Engineer: The target is a pyridoxamine 5'-phosphate oxidase family protein from Actinomadura: MTTSPDVLPTPVQAIVSAQARRRPVTMITSDADGCPRACLPADGDLRVIDDQHLRVALWPTSPTAVNLERGAPVLLIATAPPDVHLVHATARRLVNAAMIWAHYELTVTSSQIADHGTAPQAQPAQFSNTTSTRGEVLEM

The starting minibinder is: SEEEEVEELADVKIDAAVEFFKANGMNNYQAFANFLIQFVVYFIADMLDLDEDELFELLKNSSLEEVRSTTFKDAEEAKEFARKKRKKLLALQ

Here is the predicted structure of the unmutated complex.
Amino acid sequence: MTTSPDVLPTPVQAIVSAQARRRPVTMITSDADGCPRACLPADGDLRVIDDQHLRVALWPTSPTAVNLERGAPVLLIATAPPDVHLVHATARRLVNAAMIWAHYELTVTSSQIADHGTAPQAQPAQFSNTTSTRGEVLEM
Amino acid sequence: SEEEEVEELADVKIDAAVEFFKANGMNNYQAFANFLIQFVVYFIADMLDLDEDELFELLKNSSLEEVRSTTFKDAEEAKEFARKKRKKLLALQ
Repeated sequence: MTTSPDVLPTPVQAIVSAQARRRPVTMITSDADGCPRACLPADGDLRVIDDQHLRVALWPTSPTAVNLERGAPVLLIATAPPDVHLVHATARRLVNAAMIWAHYELTVTSSQIADHGTAPQAQPAQFSNTTSTRGEVLEM
Repeated sequence: SEEEEVEELADVKIDAAVEFFKANGMNNYQAFANFLIQFVVYFIADMLDLDEDELFELLKNSSLEEVRSTTFKDAEEAKEFARKKRKKLLALQ
């Protein structure tokens, strides 16, 4: 194992990697009434600018755009097996009178690799909870 | 074990969505369950590279009417419902 101690791929870099592999990046927000909302922006409509900024283009009347206009928090989920990367962001409307689509700058507020559901028998277990290997226990 | 990896990744994504919506005041658990099922369906379609017809069939088998007829009292019930449905849907593939 030769991981660099100071660098995991940033979740923003994981978004770039997901796009290169044609895996969807899911953009999650909440509607004003708390209902969940997701959209799957096309690769050209979601772009990484740098380690802390992305840009997304949406139809102005789309429910996700409405949520971003309201200031709703954003979660981006990128899958890069074996990991899931989470990017939390806030949005700011980019104003340009010539633009037909609504463009937002997403500013990363935090990012992380999601835990692999390490409940009591975290992952062990999926193999050791079967048949004759029953009884193996992994600690949380 | 490829199937197990897909299940694990789907569950991680479900957990992340649950945590995000809890933090943002989610209180419509039926809409949440419906969201989670669709979220899982699209993930499965991506991982297995399903085409449009296969995705449509997977959506039909997700039994969204069942969600509509089920009362969920909290986010945990919606989460567990989605996890059970995910297992069933993945097994069909």

Analyst: Every structure and binding outcome here is computed, not measured.

Engineer: The first candidate makes binder swaps L9K, A31L, F39Y and M47Q. L9 touches target P81, F39 meets target T26, I28 and I77, and the others only graze the surface. True or false: this strengthens binding.

Analyst: False; predicted binding gets much weaker. No reliable pose emerges, so no single swap can be blamed.

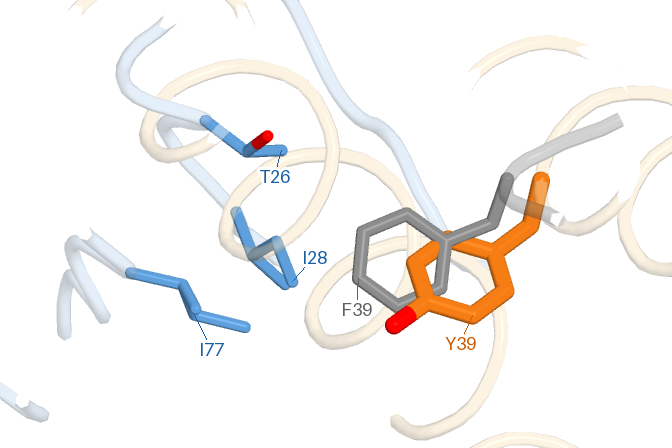
F39Y overlaid on the earlier pose, old side chain gray and new orange, with target T26, I28 and I77 blue. The close-ups each come from a single predicted structure, whose polar contacts are dashed; the discussion ignores those that don't recur across predictions.

Engineer: Binder V12 touches target V84 and H116, F20 and F35 share target I28, and E4 is free. After E4T, V12H, F20Y and F35I, is binding more or less avid?

Analyst: Far less avid, the predictions suggest, with no dependable pose. Added polarity and altered shape may disturb the packing around target I28.

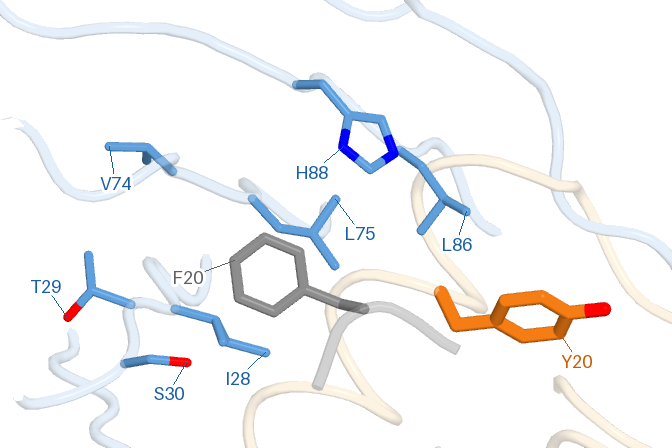
F20Y overlaid on the earlier pose, near target I28, V74 and L75.

Engineer: Binder M47, in helix 2, grazes target R23, while loop residue S63 has no steady partner. Does the M47E, S63G candidate bind less well than the parent sequence?

Analyst: No, it is predicted to bind better, and both swaps stay. The pose shifts and E47 forms a salt bridge with target R23. That charge pairing, unavailable to methionine, is the likeliest reason, though neither swap is tested alone.

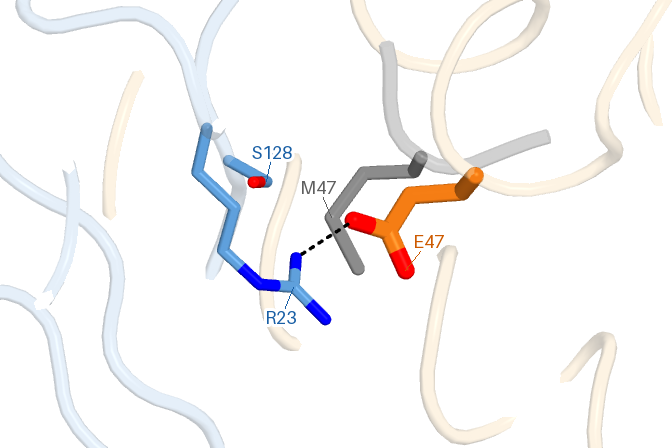
M47E beside target R23 and S128.

Engineer: Binder L9 now rests on target T79, P81 and P82, and V12 on target V84; F32 and Y42 make glancing contacts. Is binding lost with L9Q, V12S, F32L and Y42L?

Analyst: Yes, predicted binding declines sharply. The placement is too uncertain to show why.

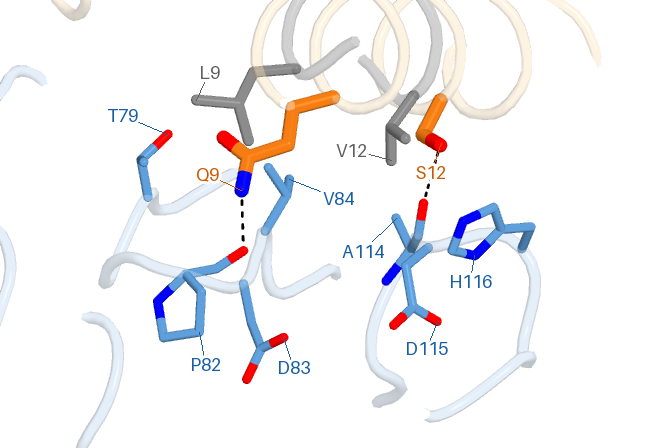
L9Q and V12S near target T79, P82 and V84.

Engineer: Take L9Q again, with D46T, where the binder's aspartate touches target P24. True or false: this pair strengthens binding.

Analyst: False; modelled binding gets weaker. T46 keeps target P24, but the binder moves, Q9 only brushes target R23 and T79, and K13 leaves target V84. The lost packing seems to go uncompensated.

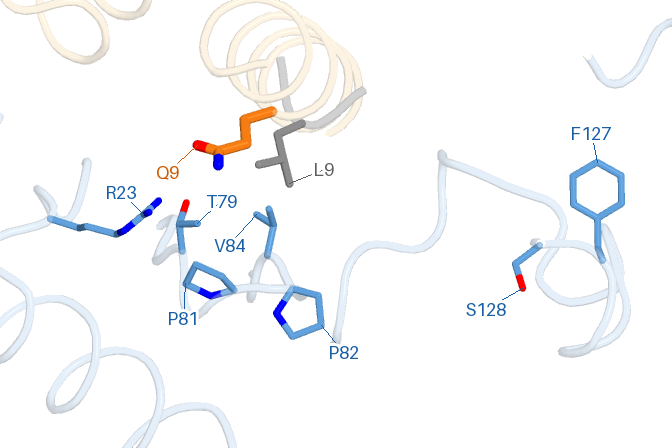
L9Q near target R23, T79 and P81.

Engineer: Binder A16 sits against target L86 and A31 against target C35, while F32 and Y42 graze target P36 and V137. After A16L, A31F, F32Q and Y42P, is binding more or less avid?

Analyst: Much less avid in the predictions, with no settled pose. Bulky replacements for alanine could crowd the interface, and proline could break helix 2.

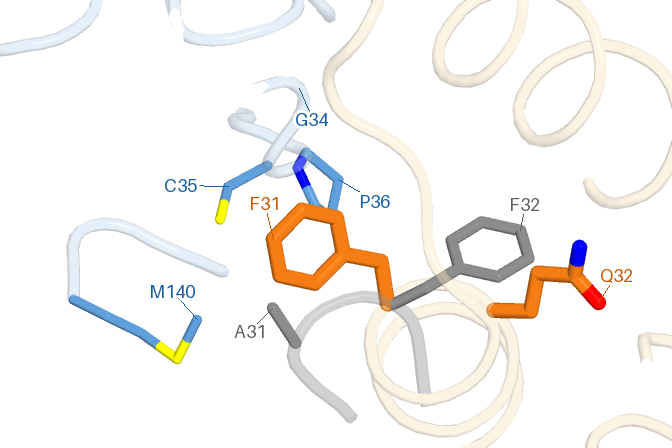
A31F and F32Q overlaid on the earlier pose, near target C35 and P36.

Engineer: Binder F35 covers target I28, P36 and A38, E47 pairs with target R23, and D11 and I14 lack steady contacts. Does D11L, I14E, F35Y, E47H bind less well than the parent sequence?

Analyst: Yes, far less well as modelled, without a trustworthy pose. Mostly neutral histidine probably forfeits the salt bridge, and tyrosine's hydroxyl may suit the nonpolar patch poorly.

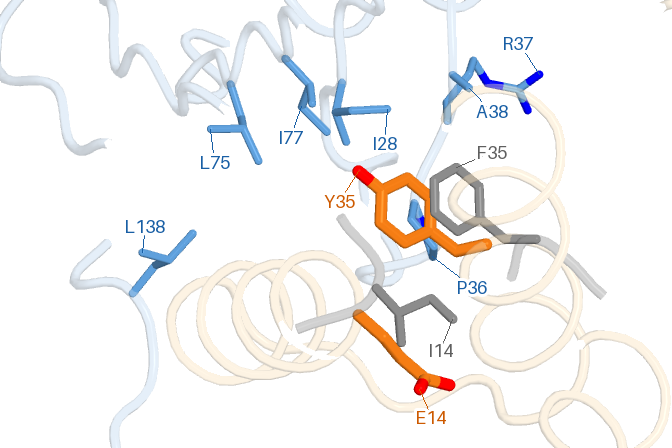
F35Y and I14E with target I28, P36 and A38.

Engineer: Binder K13 lies against target I77 and V84, and F39 against target T26. Is binding lost with K13R, F35A, F39L and Y42F?

Analyst: Yes, computed binding falls steeply, and the placement is unresolved. Removing the F35 ring may leave a gap over target I28, though the other swaps could contribute.

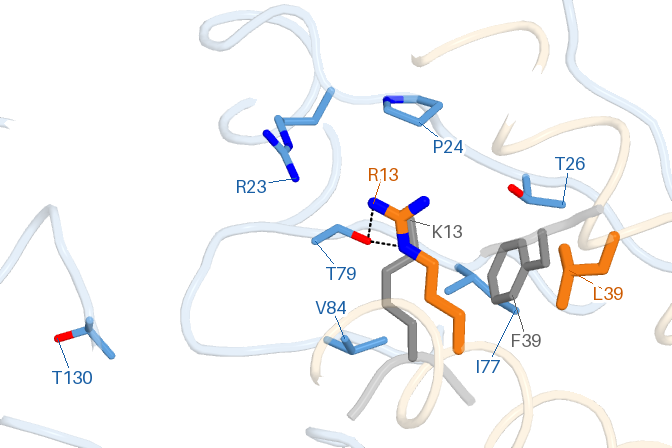
K13R and F39L near target T26, I77 and V84.

Engineer: Binder A17 skims target I28, D15 has no steady partner, and L9 and A31 touch target P81 and C35. True or false: L9M, D15W, A17M and A31M strengthen binding.

Analyst: False; predicted binding gets far weaker, with no convincing pose. Enlarging two interface alanines may again cause crowding.

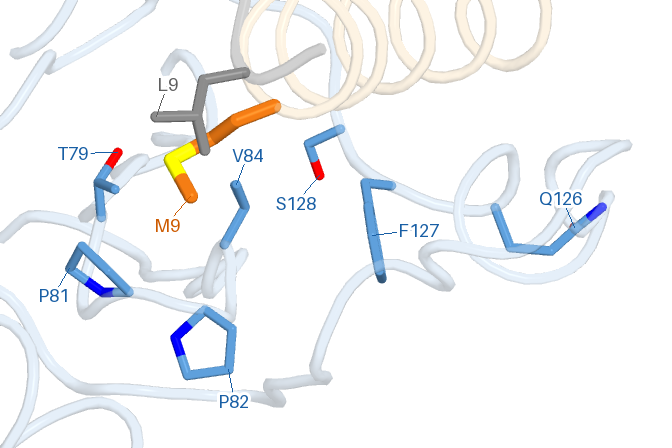
L9M near target T79, P81 and P82.

Engineer: Binder F39 and D46 touch target T26 and P24. After F39I and D46T, is binding more or less avid?

Analyst: Far less avid, by prediction. No clear pose remains, so the contacts offer no explanation.

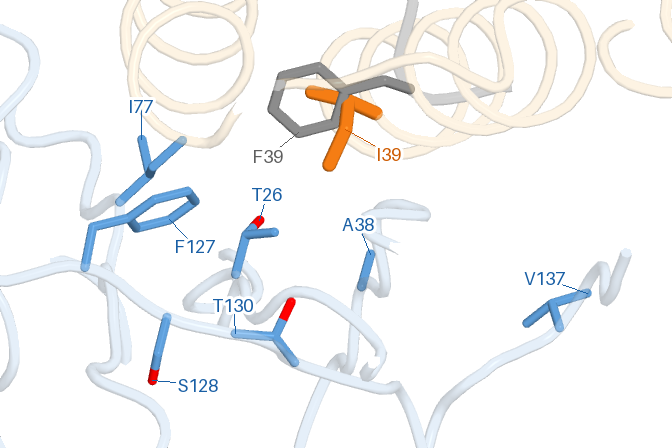
F39I near target T26, A38 and I77.

Engineer: Neither binder E8 nor F43 contacts the target steadily. Does E8S with F43H bind less well than the parent sequence?

Analyst: Yes, it is expected to bind less well. S8 gains a hydrogen bond to the target's G117 backbone, but the binder shifts, pulling L9, F35 and F39 off target P81, I28 and T26, respectively. One bond probably cannot repay that packing.

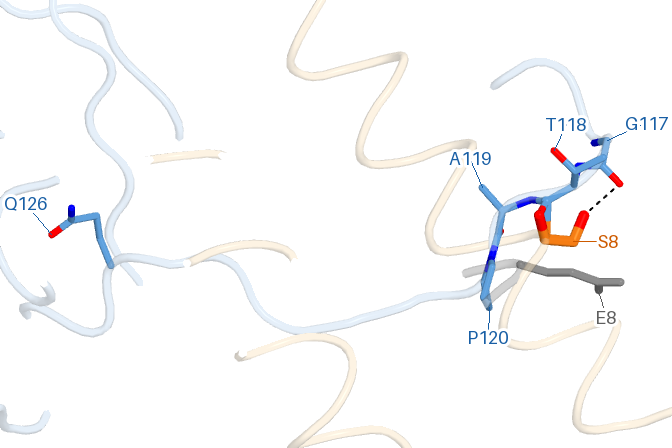
E8S beside target G117 and T118.

Engineer: Those three packing residues change in L9F, F35L and F39Y, joined by I14V away from the contacts. Is binding lost?

Analyst: Yes, modelled binding drops greatly, leaving no reliable arrangement. Reshaping contacts on both helices at once may spoil the fit.

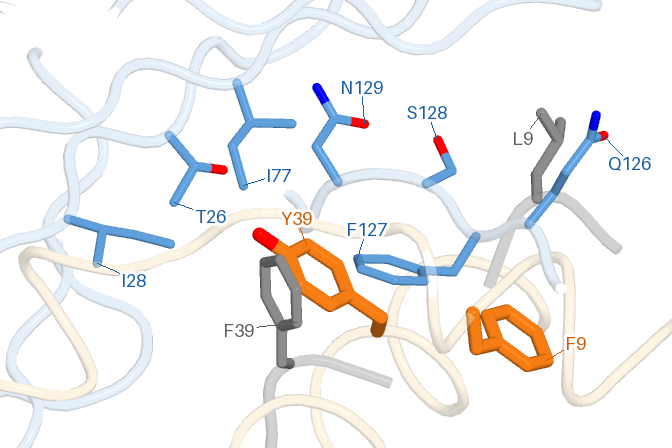
L9F and F39Y overlaid on the earlier pose, with target T26, I28 and I77.

Engineer: Binder F20 nestles among target I28, T29, P73, V74 and L75. N27 grazes target D33, while E7 and E8 are free. True or false: E7R, E8Q, F20I and N27Q strengthen binding.

Analyst: False; computed binding gets much weaker, and the pose is uncertain. Isoleucine plausibly cannot fill the space the ring occupies, although that swap is not isolated.

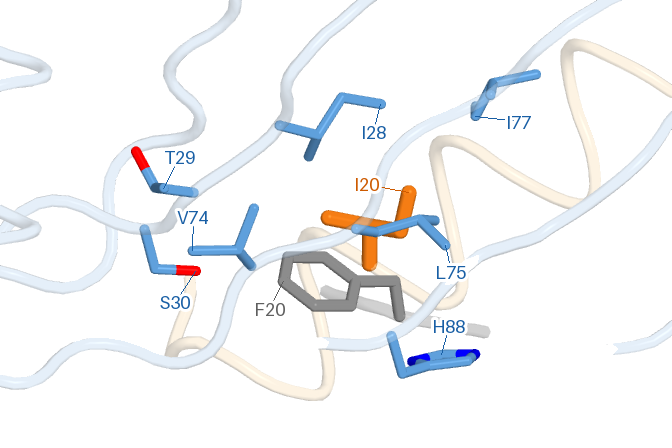
F20I overlaid on the earlier pose, near target I28, T29, V74 and L75.

Engineer: Binder K13 contacts target I77 and V84, N24 touches target P73, F32 skims target P36, and E8 is free. After E8G, K13I, N24Q and F32L, is binding more or less avid?

Analyst: Far more avid, the predictions suggest, so all four carry forward. The pose shifts and G8 brushes target H116, while the others keep their partners. Isoleucine may suit the target's hydrophobic strand residues I77 and V84 better than charged lysine, but the credit belongs to the group.

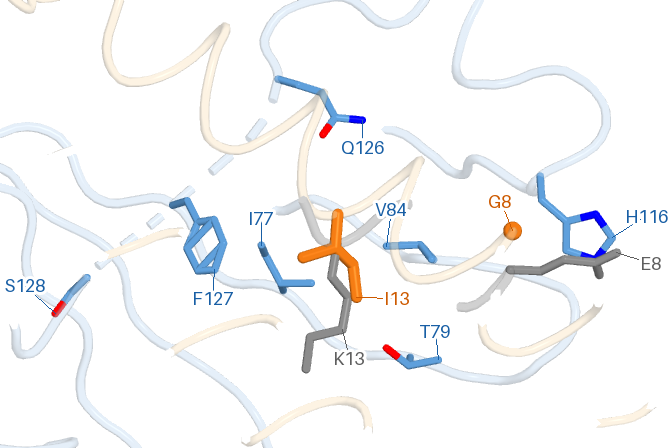
K13I and E8G near target I77, V84 and H116.

Engineer: Now binder L9 rests on target P81 and P82, which E5 grazes. F39 meets target T26, I28 and I77, and D46 target P24. Does E5R, L9Q, F39I, D46T bind less well than the parent sequence?

Analyst: No, it is predicted to bind better, and becomes the parent sequence. In a shifted pose, Q9 hydrogen-bonds to the target backbone at P82, A114 and D115, and R5 lies against target H116. I39 makes only light contact, and T46 keeps target P24. Binder V12 moves from target V84 to A114, F43 reaches target V84, and Q24 hydrogen-bonds to target S30.

Three of these swaps appear in earlier losing candidates. Perhaps R5 or the changed parent sequence allows a pose where glutamine's amide finds partners.

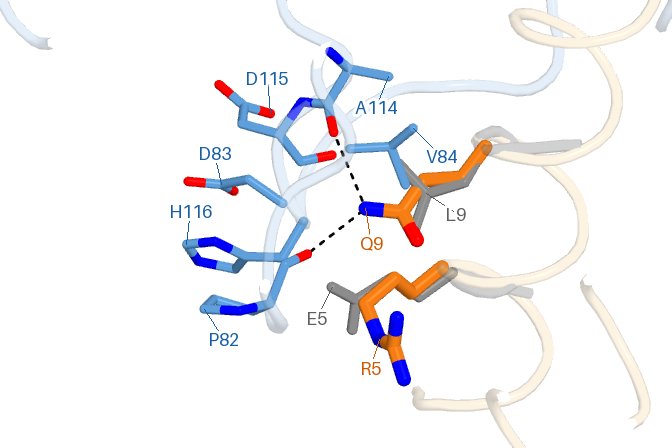
L9Q and E5R near target P82, A114, D115 and H116, with the old binder overlaid on the new pose.

Engineer: Binder R5, V12 and T46 touch target H116, A114 and P24, and E4 grazes target T118. Is binding lost with E4Q, R5K, V12S and T46N?

Analyst: No, predicted binding is preserved, but the parent sequence stays. Despite a shift, K5, S12 and N46 keep those partners. S12 hydrogen-bonds to the target's D115 backbone and E47 to target T79, while Q9 loses its bond to target A114. The changes may roughly cancel.

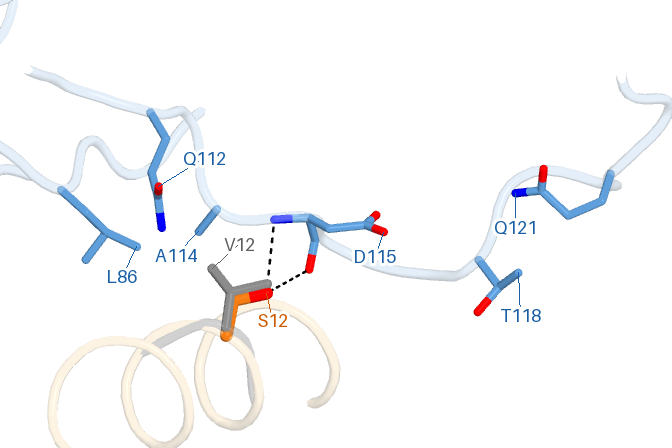
V12S near target A114 and D115.

Engineer: Which design is best overall?

Analyst: The one carrying E5R, E8G, L9Q, K13I, N24Q, F32L, F39I, D46T, M47E and S63G, with a confidently modelled interface and far better predicted binding than the start: SEEERVEGQADVIIDAAVEFFKAQGMNNYQALANFLIQIVVYFIATELDLDEDELFELLKNSGLEEVRSTTFKDAEEAKEFARKKRKKLLALQ

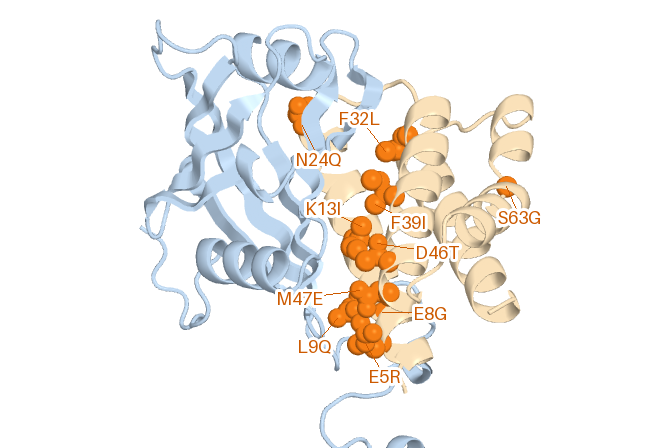
The final complex, target pale blue and binder pale orange, with changed side chains as orange spheres.

Engineer: What does this target want from a binder?

Analyst: The predictions favor phenylalanines at binder positions 20, 21 and 35 around target I28, small A16 against target L86, and hydrophobic I13 on target I77 and V84. Around that core, they favor glutamate at 47 facing target R23, and glutamines at 9 and 24 bonding to the target's backbone and S30.

They argue against replacing F20 or F35, enlarging the alanines at 16, 17 and 31, or putting proline in helix 2, though all that evidence comes from grouped swaps. Q9, I39 and T46 depend on context, and are favored only together, alongside R5, in the later parent sequence.